# Mutations in a nanobody directed at the NFAT5 Rel homology domain

A protein surface that mixes exposed hydrocarbon with charged side chains poses a double problem: a binder must cover the nonpolar patches without stripping water from polar groups and leaving them unpaired. The site examined here, on the Rel homology domain of human nuclear factor of activated T-cells 5 (NFAT5), presented such a mixture across several strands and their adjoining loops. The binder was a 123-residue nanobody. All structures and outcomes were computed from models of the interface, and none was measured.

Target sequence: KKSPMLCGQYPVKSEGKELKIVVQPETQHRARYLTEGSRGSVKDRTQQGFPTVKLEGHNEPVVLQVFVGNDSGRVKPHGFYQACRVTGRNTTPCKEVDIEGTTVIEVGLDPSNNMTLAVDCVGILKLRNADVEARIGIAGSKKKSTRARLVFRVNIMRKDGSTLTLQTPSSPILCTQPAG

Starting nanobody sequence: EVQLVESGGGLVQAGGSLRLFCAASGFTFDNYYFSWLRQAPGKRREWVALIMTFDLTTYADSVKDRFTISRDNAKNTVSLQMNSLKPEDTAIYFCARSSPGFLFGDHGGKLYWGQGTQVTVSS

Predicted structure:
């Protein structure tokens, strides 16, 4: 394939269906390196809940995909951060999938919850310098970028077997490094 | 080498049932979505059913409530239970694997499928 899938430009709304962020994430999140122990989920702005998405106009099961994207302009995977799974006793079951060199978190979205999900199982992982260089090159790695968006995505099968993809980036999140 | 081998097809009277099986090998089964497609004589191949992460399923309208896709991760097998069969269900049925980011070749995803298994529903 010549075009990266995660760099595609997809609508928020199409064919009577809309992928809506009903609760935006917090404006700042402490992303950690993988080796720094436990990582918290991205919260909402109240710190008591989680970013919440709803798929309107479609009432059949889909997989919600979540990845960490750049902070503005065309959506693409972030060069310095990626999504990570946060597991806990009561967190929503999710799966990490590697797609085009970044981690995508998959979570079920179905009619049992009115096609609505509070995403409590996703955190942001800060990449080490070597991983950044591999992803965006040495020149790119010097640009320093600490703002990101959560990108929510669904793929819906049409009757003819083609795919309708809806994608909604969140408000930006400042991904501060831990003190030190 | 990715291999998908369909079986279980045959001749059945309208109103009857069949169960199709798809044996998969050559890849990590749990990392992929699976679907069934079918092709009737003189028609384009059409999509029938999809099983995704967490065994979430979706179906073409023409088979909804009659067909059930399932998978057995321990046996690397995908199944299609077909009930209340109609003559218009007559087709060669193919099992397909697709990447999680691409349900079907719409964005360059590659589909792998087998030789198919014939289902013939007599009226």

Residues were numbered sequentially along each chain, not by an antibody scheme. Each step mutated the best nanobody so far, termed the parent sequence, and was judged against it.

Step 1. His107Asp altered a CDR3 residue that only grazed target Tyr10. The mutation was predicted to leave binding about the same and was not kept. The aspartate found no stable partner, and small contact gains and losses appeared elsewhere, suggesting that the histidine had contributed little.

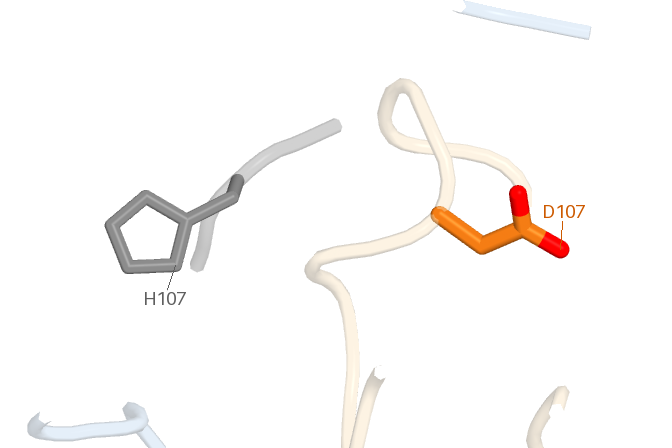
His107Asp, with the parent overlaid on the new pose, the old side chain gray and the new one orange; target residues, blue in close-ups, were too distant to draw. Only one of the repeated predictions is pictured each time, with dashes for its possible hydrogen bonds; the discussion ignores those that don't recur across predictions.

Step 2. Asp30Gln in CDR1 was paired with Leu103Asn in CDR3. The Asp30 backbone had hydrogen-bonded to target Lys95, while Leu103 had rested against target Asn155, Ile156, Met157 and Thr163. In the model, this variant's engagement with the target weakened. Gln30 kept the backbone bond, and Asn103 hydrogen-bonded to target Asn155 and Thr165 but left Ile156 and Met157. The new bonds may not have repaid the cost of desolvating an amide, although neither mutation was tested alone.

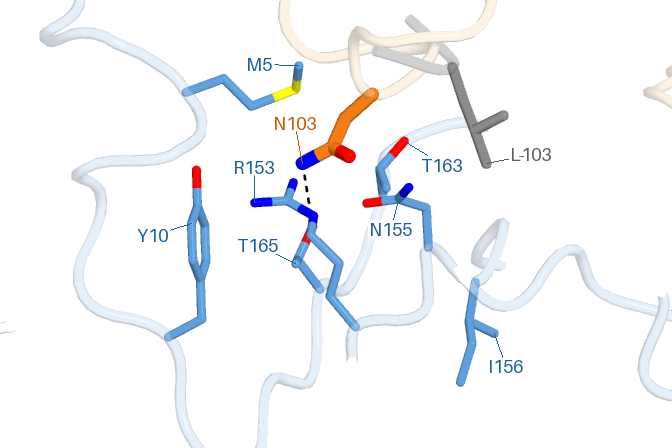
Leu103Asn, with target residues including Asn155, Ile156, Thr163 and Thr165.

Step 3. Gly101Val and His107Val both altered CDR3. The glycine had lightly touched target Met5, Gln65, Ile99, Arg153 and Asn155, and the histidine had brushed target Tyr10. The calculation suggested poorer binding. Both valines reached target Met5, and Val101 also met Ile99 and Arg153, but binder Phe104 lost target Met157. The branched side chains may have distorted the loop.

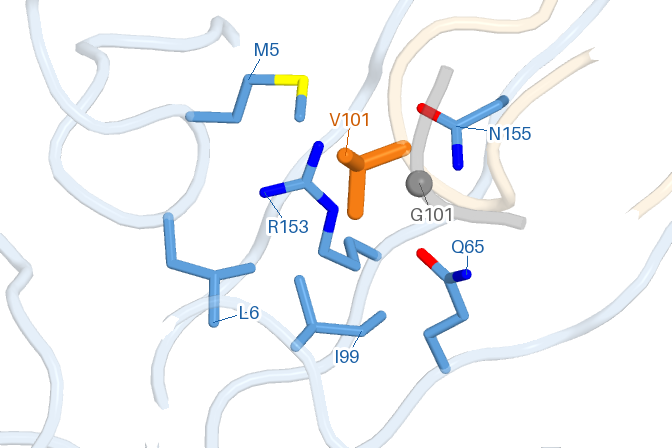
Gly101Val, with target Met5, Leu6, Gln65, Ile99, Arg153 and Asn155.

Step 4. Gly101Trp alone replaced the same lightly contacting glycine. According to the prediction, the variant bound worse than the parent sequence. The indole lay against target Met5, Leu6, Gln65, Ile99 and Arg153, but binder Tyr33 lost its hydrogen bond to target Glu106, and binder Thr53 and Phe54 each lost some packing. Bulk at position 101 appeared to disturb the seating of the other loops.

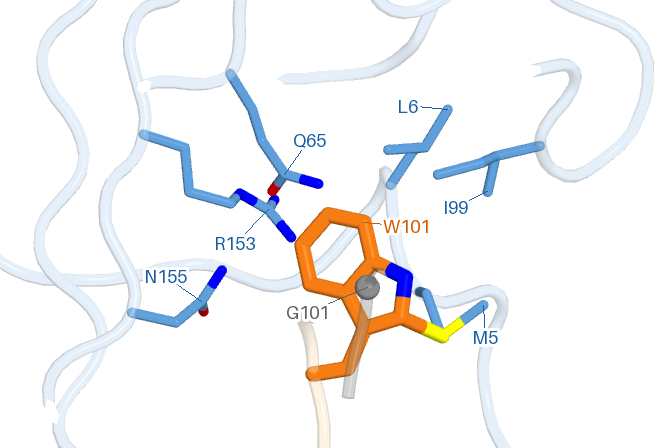
Gly101Trp, with target Met5, Leu6, Gln65, Ile99, Arg153 and Asn155.

Step 5. Tyr33Leu in CDR1 was combined with Phe102Arg in CDR3. The tyrosine had hydrogen-bonded to target Glu106, and the phenylalanine had covered target Met5. The computed consequence for complex formation was a large loss. The nanobody could not be placed reliably, so no new contacts were assigned. Removal of the phenol, introduction of a charge beside methionine, or both could have been responsible.

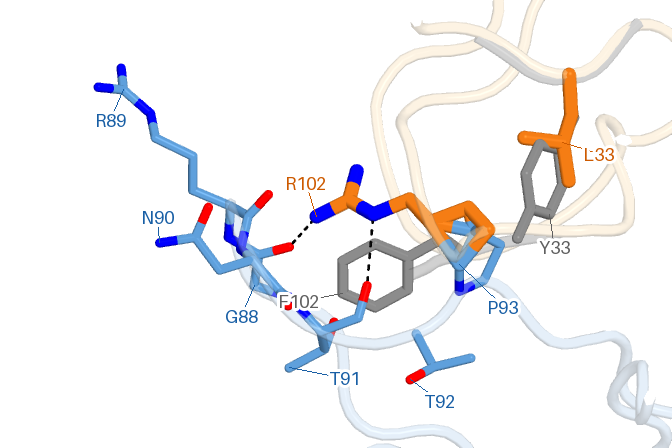
Phe102Arg and Tyr33Leu, with the parent overlaid on the new pose and target Gly88 through Pro93.

Step 6. Phe54Ile replaced a CDR2 ring that had spanned target Pro93, Cys94, Glu106, Val107 and Gly108. The predicted affinity fell far below that of the parent sequence, and no dependable binding orientation emerged. Hydrophobicity alone therefore seemed insufficient. A flat ring can lie close to the backbone around a glycine, which a branched aliphatic group probably could not reproduce.

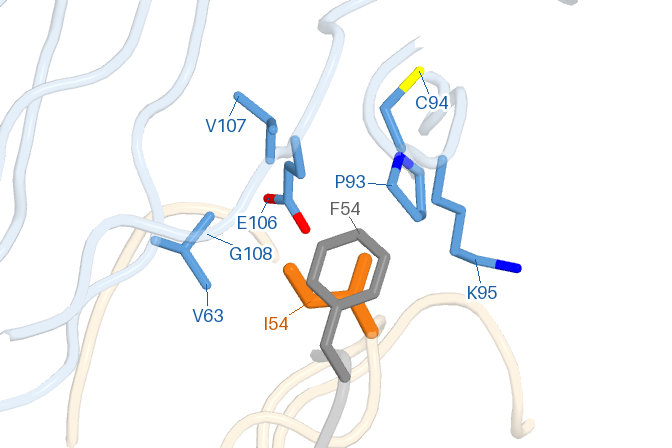
Phe54Ile, with target residues including Pro93, Cys94, Glu106, Val107 and Gly108.

Step 7. Thr53Ser in CDR2 accompanied His107Glu in CDR3. The threonine had contacted target Lys95 and hydrogen-bonded to Glu106, while the histidine had skimmed target Tyr10. Taking on both mutations brought a slight improvement in predicted binding, and the variant became the parent sequence. Ser53 kept the hydrogen bond, Glu107 formed a backbone hydrogen bond to target Lys2, and binder Tyr33 settled against target Glu106. An acidic residue may have suited the lysines at the start of the target chain, but the mutations' effects were not separated.

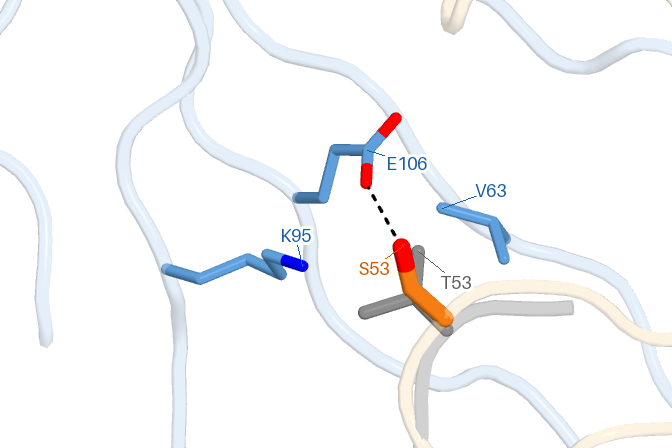
Thr53Ser, with target Val63, Lys95 and Glu106.

Step 8. Phe54Lys changed the CDR2 ring, which now lay over target Cys94, Lys95 and Glu106 through Gly108. Modelled engagement with the target fell sharply. The new lysine held no consistent contact, and the nanobody adopted a different pose. A flexible cation was probably a poor substitute for the ring, particularly beside target Lys95.

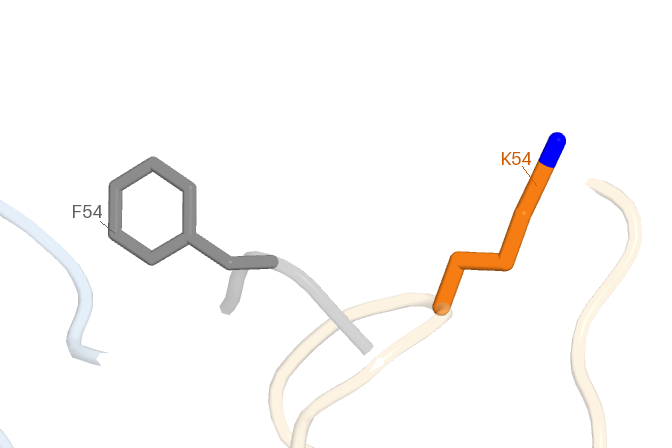
Phe54Lys, with the parent overlaid on the new pose and no target residue near enough to draw.

Step 9. Tyr33Ser and Phe54Ser replaced the CDR1 tyrosine bonded to target Glu106 and the CDR2 ring covering the adjacent target surface. Evaluation of the model suggested far poorer binding. The nanobody shifted to another pose, with Ser33 hydrogen-bonded to target Asp98 and Ser54 against target Glu100. Loss of Phe54 could have sufficed to explain this, leaving the contribution of Tyr33 unresolved.

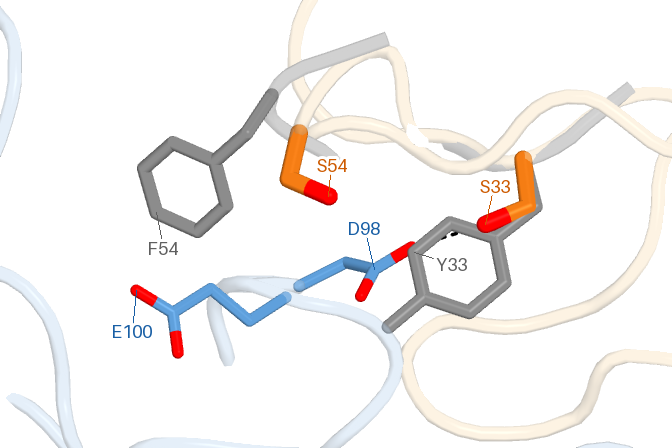
Phe54Ser and Tyr33Ser, with the parent overlaid on the new pose and target Asp98 and Glu100.

Step 10. Phe102Trp enlarged the CDR3 ring that rested on target Met5. The variant was predicted to bind about as well as the parent sequence, which was retained. Trp102 kept Met5, reached target Asn155 and Thr163, and made a backbone hydrogen bond to the latter. Binder Leu103 meanwhile withdrew from target Asn155 and Ile156, so the two neighbors may simply have traded contacts.

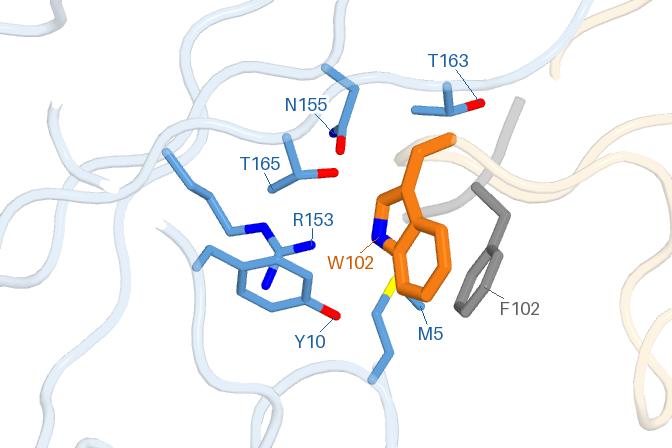
Phe102Trp, with target residues including Met5, Asn155 and Thr163.

Step 11. Pro100Leu and Gly101Tyr changed adjacent CDR3 residues. The proline backbone had hydrogen-bonded to target Gln65, and the glycine had lain loosely against target Met5, Gln65, Arg153 and Asn155. The predicted effect on complex formation was a loss. Leu100 contacted target Val63, Gln65 and Asn155, while Tyr101 met target Ser3, Pro4 and Asn155 and hydrogen-bonded to Gln65. However, binder Asp30 lost its bond to target Lys95, and binder Asp61 its salt bridge to target Lys159. Crowding at position 101 was again a plausible cause.

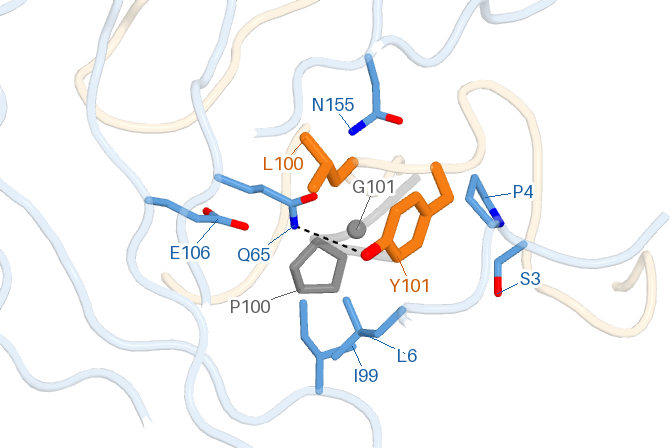
Gly101Tyr and Pro100Leu, with the parent overlaid on the new pose and target residues including Ser3, Pro4, Gln65 and Asn155.

Step 12. Pro100Tyr and Leu103Ile replaced the CDR3 proline bonded to target Gln65 and the leucine lying across target Asn155 through Met157 and Thr163. The computed affinity trailed that of the parent sequence. Tyr100 hydrogen-bonded to target Lys95 and covered Val97, Ile99 and Glu106, while Ile103 kept the leucine's partners except Ile156. These contacts did not readily explain the decline.

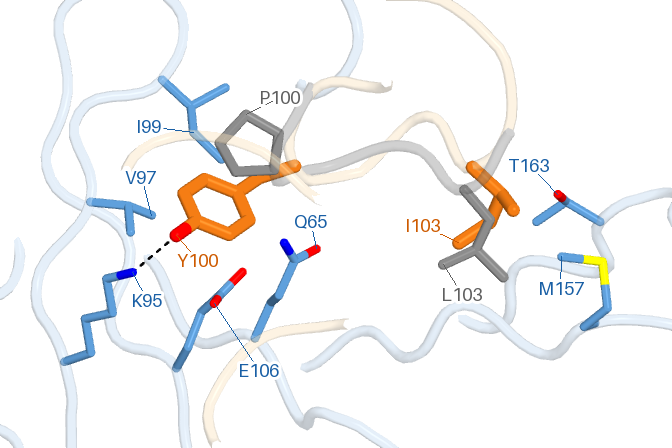
Pro100Tyr and Leu103Ile, with target residues including Lys95, Val97, Ile99, Met157 and Thr163.

Step 13. Phe102Ser and Leu103Phe moved the aromatic ring one place along CDR3. Phe102 had contacted target Met5, and Leu103 the patch around target Met157. With both mutations, expected binding was essentially unchanged, and the parent sequence stood. Ser102 only grazed target Thr163, whereas Phe103 covered target Asn155, Met157 and Thr163. The ring at position 102 thus appeared dispensable in this setting.

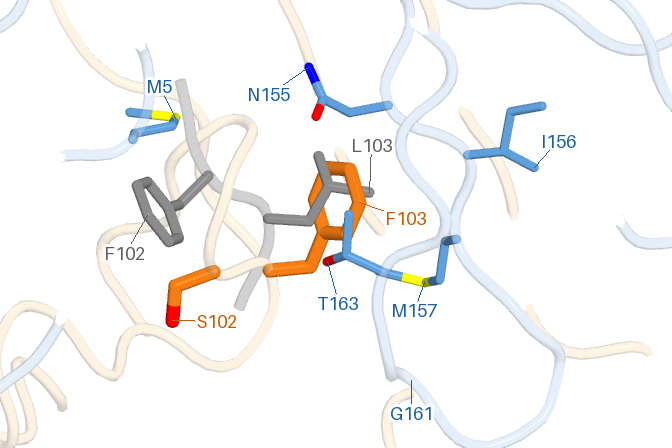
Leu103Phe and Phe102Ser, with target residues including Met5, Asn155, Met157 and Thr163.

Step 14. Asn31Leu altered a CDR1 residue in marginal contact with target Val97. Predicted engagement remained steady, and the mutation was not adopted. The leucine found no lasting partner, so its hydrophobic surface probably went unused. Elsewhere, binder Gly101 gained a backbone hydrogen bond to target Arg153, while binder Asp61 lost its salt bridge.

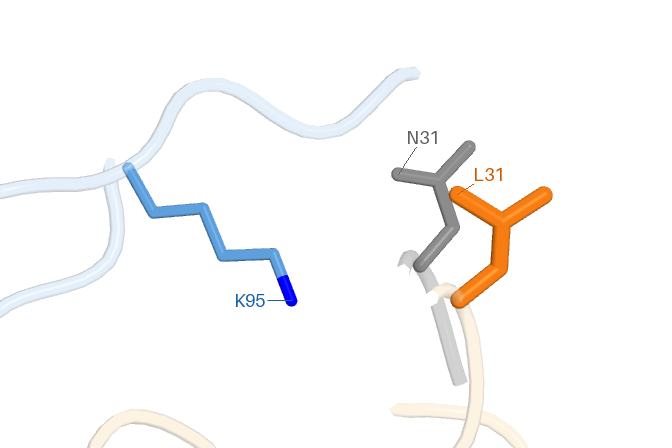
Asn31Leu, with target Lys95.

Step 15. Phe102Gly and Leu103Gly removed the CDR3 side chains that had contacted target Met5 and the target Met157 patch, respectively. The calculation suggested roughly unchanged binding, and the parent sequence was kept. The glycines made only glancing contacts, but binder Ser99 moved onto target Met5, and the binder Gly101 backbone bonded to target Arg153. The more flexible loop may have compensated. This also suggested that lost leucine packing alone did not explain step 2.

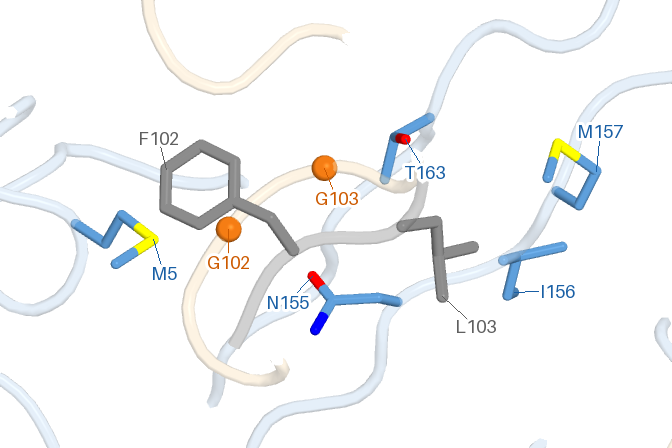
Leu103Gly and Phe102Gly, with target Met5, Asn155, Ile156, Met157 and Thr163.

Step 16. Ser53Thr restored the starting CDR2 residue, alongside Phe104Pro in CDR3. The serine had hydrogen-bonded to target Glu106, and the phenylalanine had leaned on target Met157. According to the prediction, the variant bound slightly better, and it became the parent sequence. Thr53 kept the bond and added packing against target Lys95 and Glu106, while Pro104 maintained the Met157 contact. The added methyl group, a stiffer CDR3, or both may have helped.

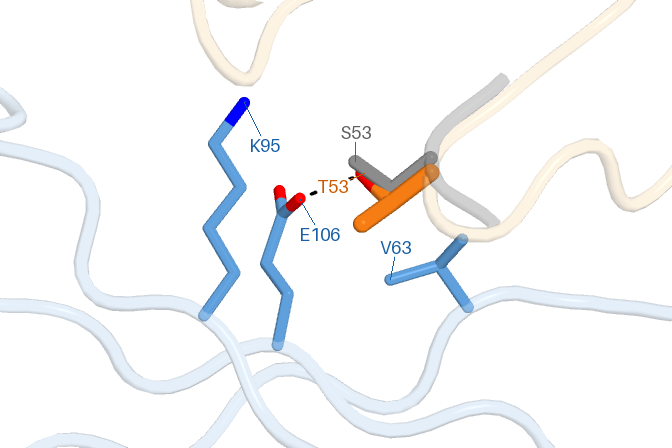
Ser53Thr, with target Val63, Lys95 and Glu106.

Step 17. Pro100Val changed a CDR3 residue that now only brushed target Val97 and Ile99. The modelled consequence for complex formation was a gain, and the mutation was carried forward. Val100 itself touched target Val97, Asp98 and Ile99 only lightly. Binder Met52 gained target Val62, and binder Thr53 lost its packing against target Glu106. The contacts offered no clear explanation, though a compact residue without proline's backbone constraint may have let the loop sit more favorably.

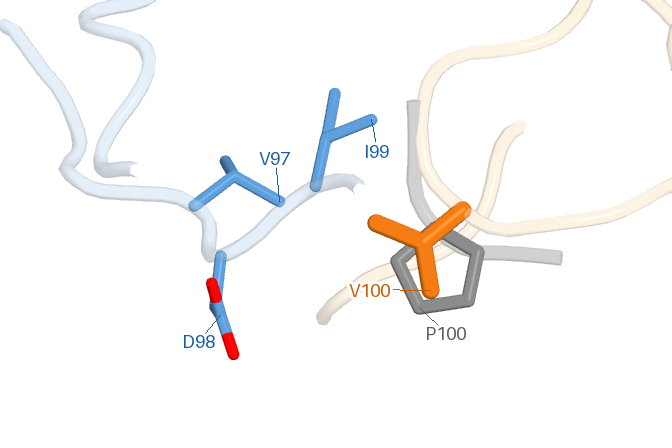
Pro100Val, with target Val97, Asp98 and Ile99.

Step 18. Leu56Ile altered a CDR2 residue seated against target Pro61 and Gly108. The predicted affinity roughly equalled that of the parent sequence, which was retained. Ile56 kept only Pro61, and binder Lys64 lost its salt bridge to target Glu60. New packing elsewhere, including binder Val100 against target Ile99, may have offset the losses.

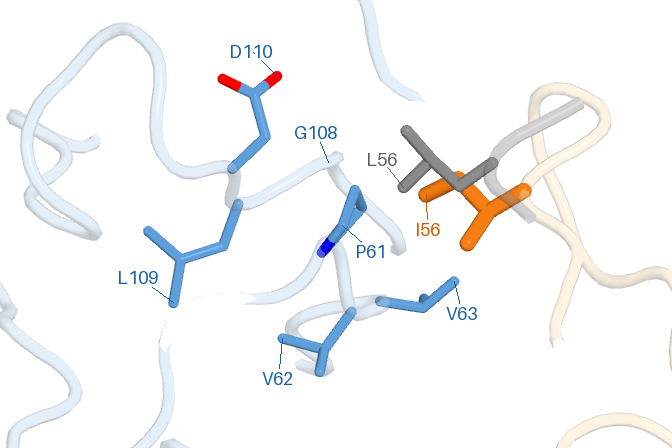
Leu56Ile, with target residues including Pro61, Val63 and Gly108.

The best design overall came from step 17. It differed from the start by Pro100Val, Phe104Pro and His107Glu, had a confidently modelled interface, and was predicted to bind far better than the starting nanobody.

Final nanobody sequence: EVQLVESGGGLVQAGGSLRLFCAASGFTFDNYYFSWLRQAPGKRREWVALIMTFDLTTYADSVKDRFTISRDNAKNTVSLQMNSLKPEDTAIYFCARSSVGFLPGDEGGKLYWGQGTQVTVSS

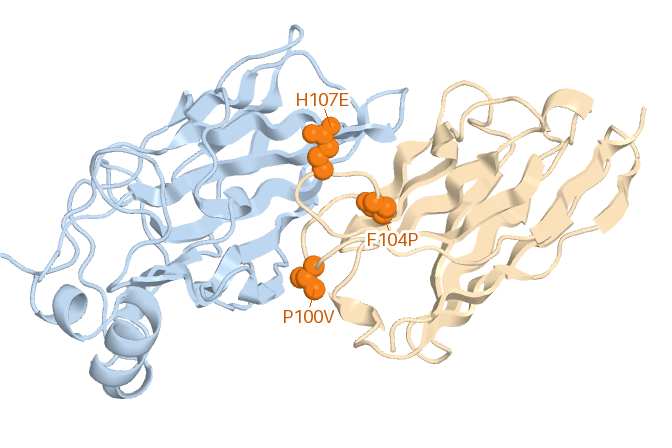
The final complex, with the target pale blue, the binder pale orange and the side chains that differed from the start as orange spheres.

Taken together, the predictions favored an interface anchored by CDR2 and CDR1. The clearest preference was for the flat ring of binder Phe54 over target Pro93, Cys94 and Glu106 through Gly108. Beside it, the best models offered target Glu106 hydrogen bonds from binder Tyr33 and a small hydroxyl residue at position 53, although Tyr33 was never mutated alone. Nonpolar binder residues Met52 and Leu56 covered target Pro61 through Val63, and binder Trp47, Leu50 and Leu103 gathered around target Met157. Framework Asp61 and Lys64 paired with target Lys159 and Glu60, respectively.

In CDR3, the predictions favored valine at position 100 and glycine at 101, with proline at 104 and glutamate at 107 supported only through paired mutations. Positions 102 and 103 tolerated both aromatic residues and glycine, but variants carrying Arg102 or Asn103 fared worse, as did those with leucine or tyrosine at 100, each alongside another mutation. The changes that the predictions most consistently disfavored were replacing binder Phe54 and adding bulk at binder position 101, even when that bulk made new contacts with the target.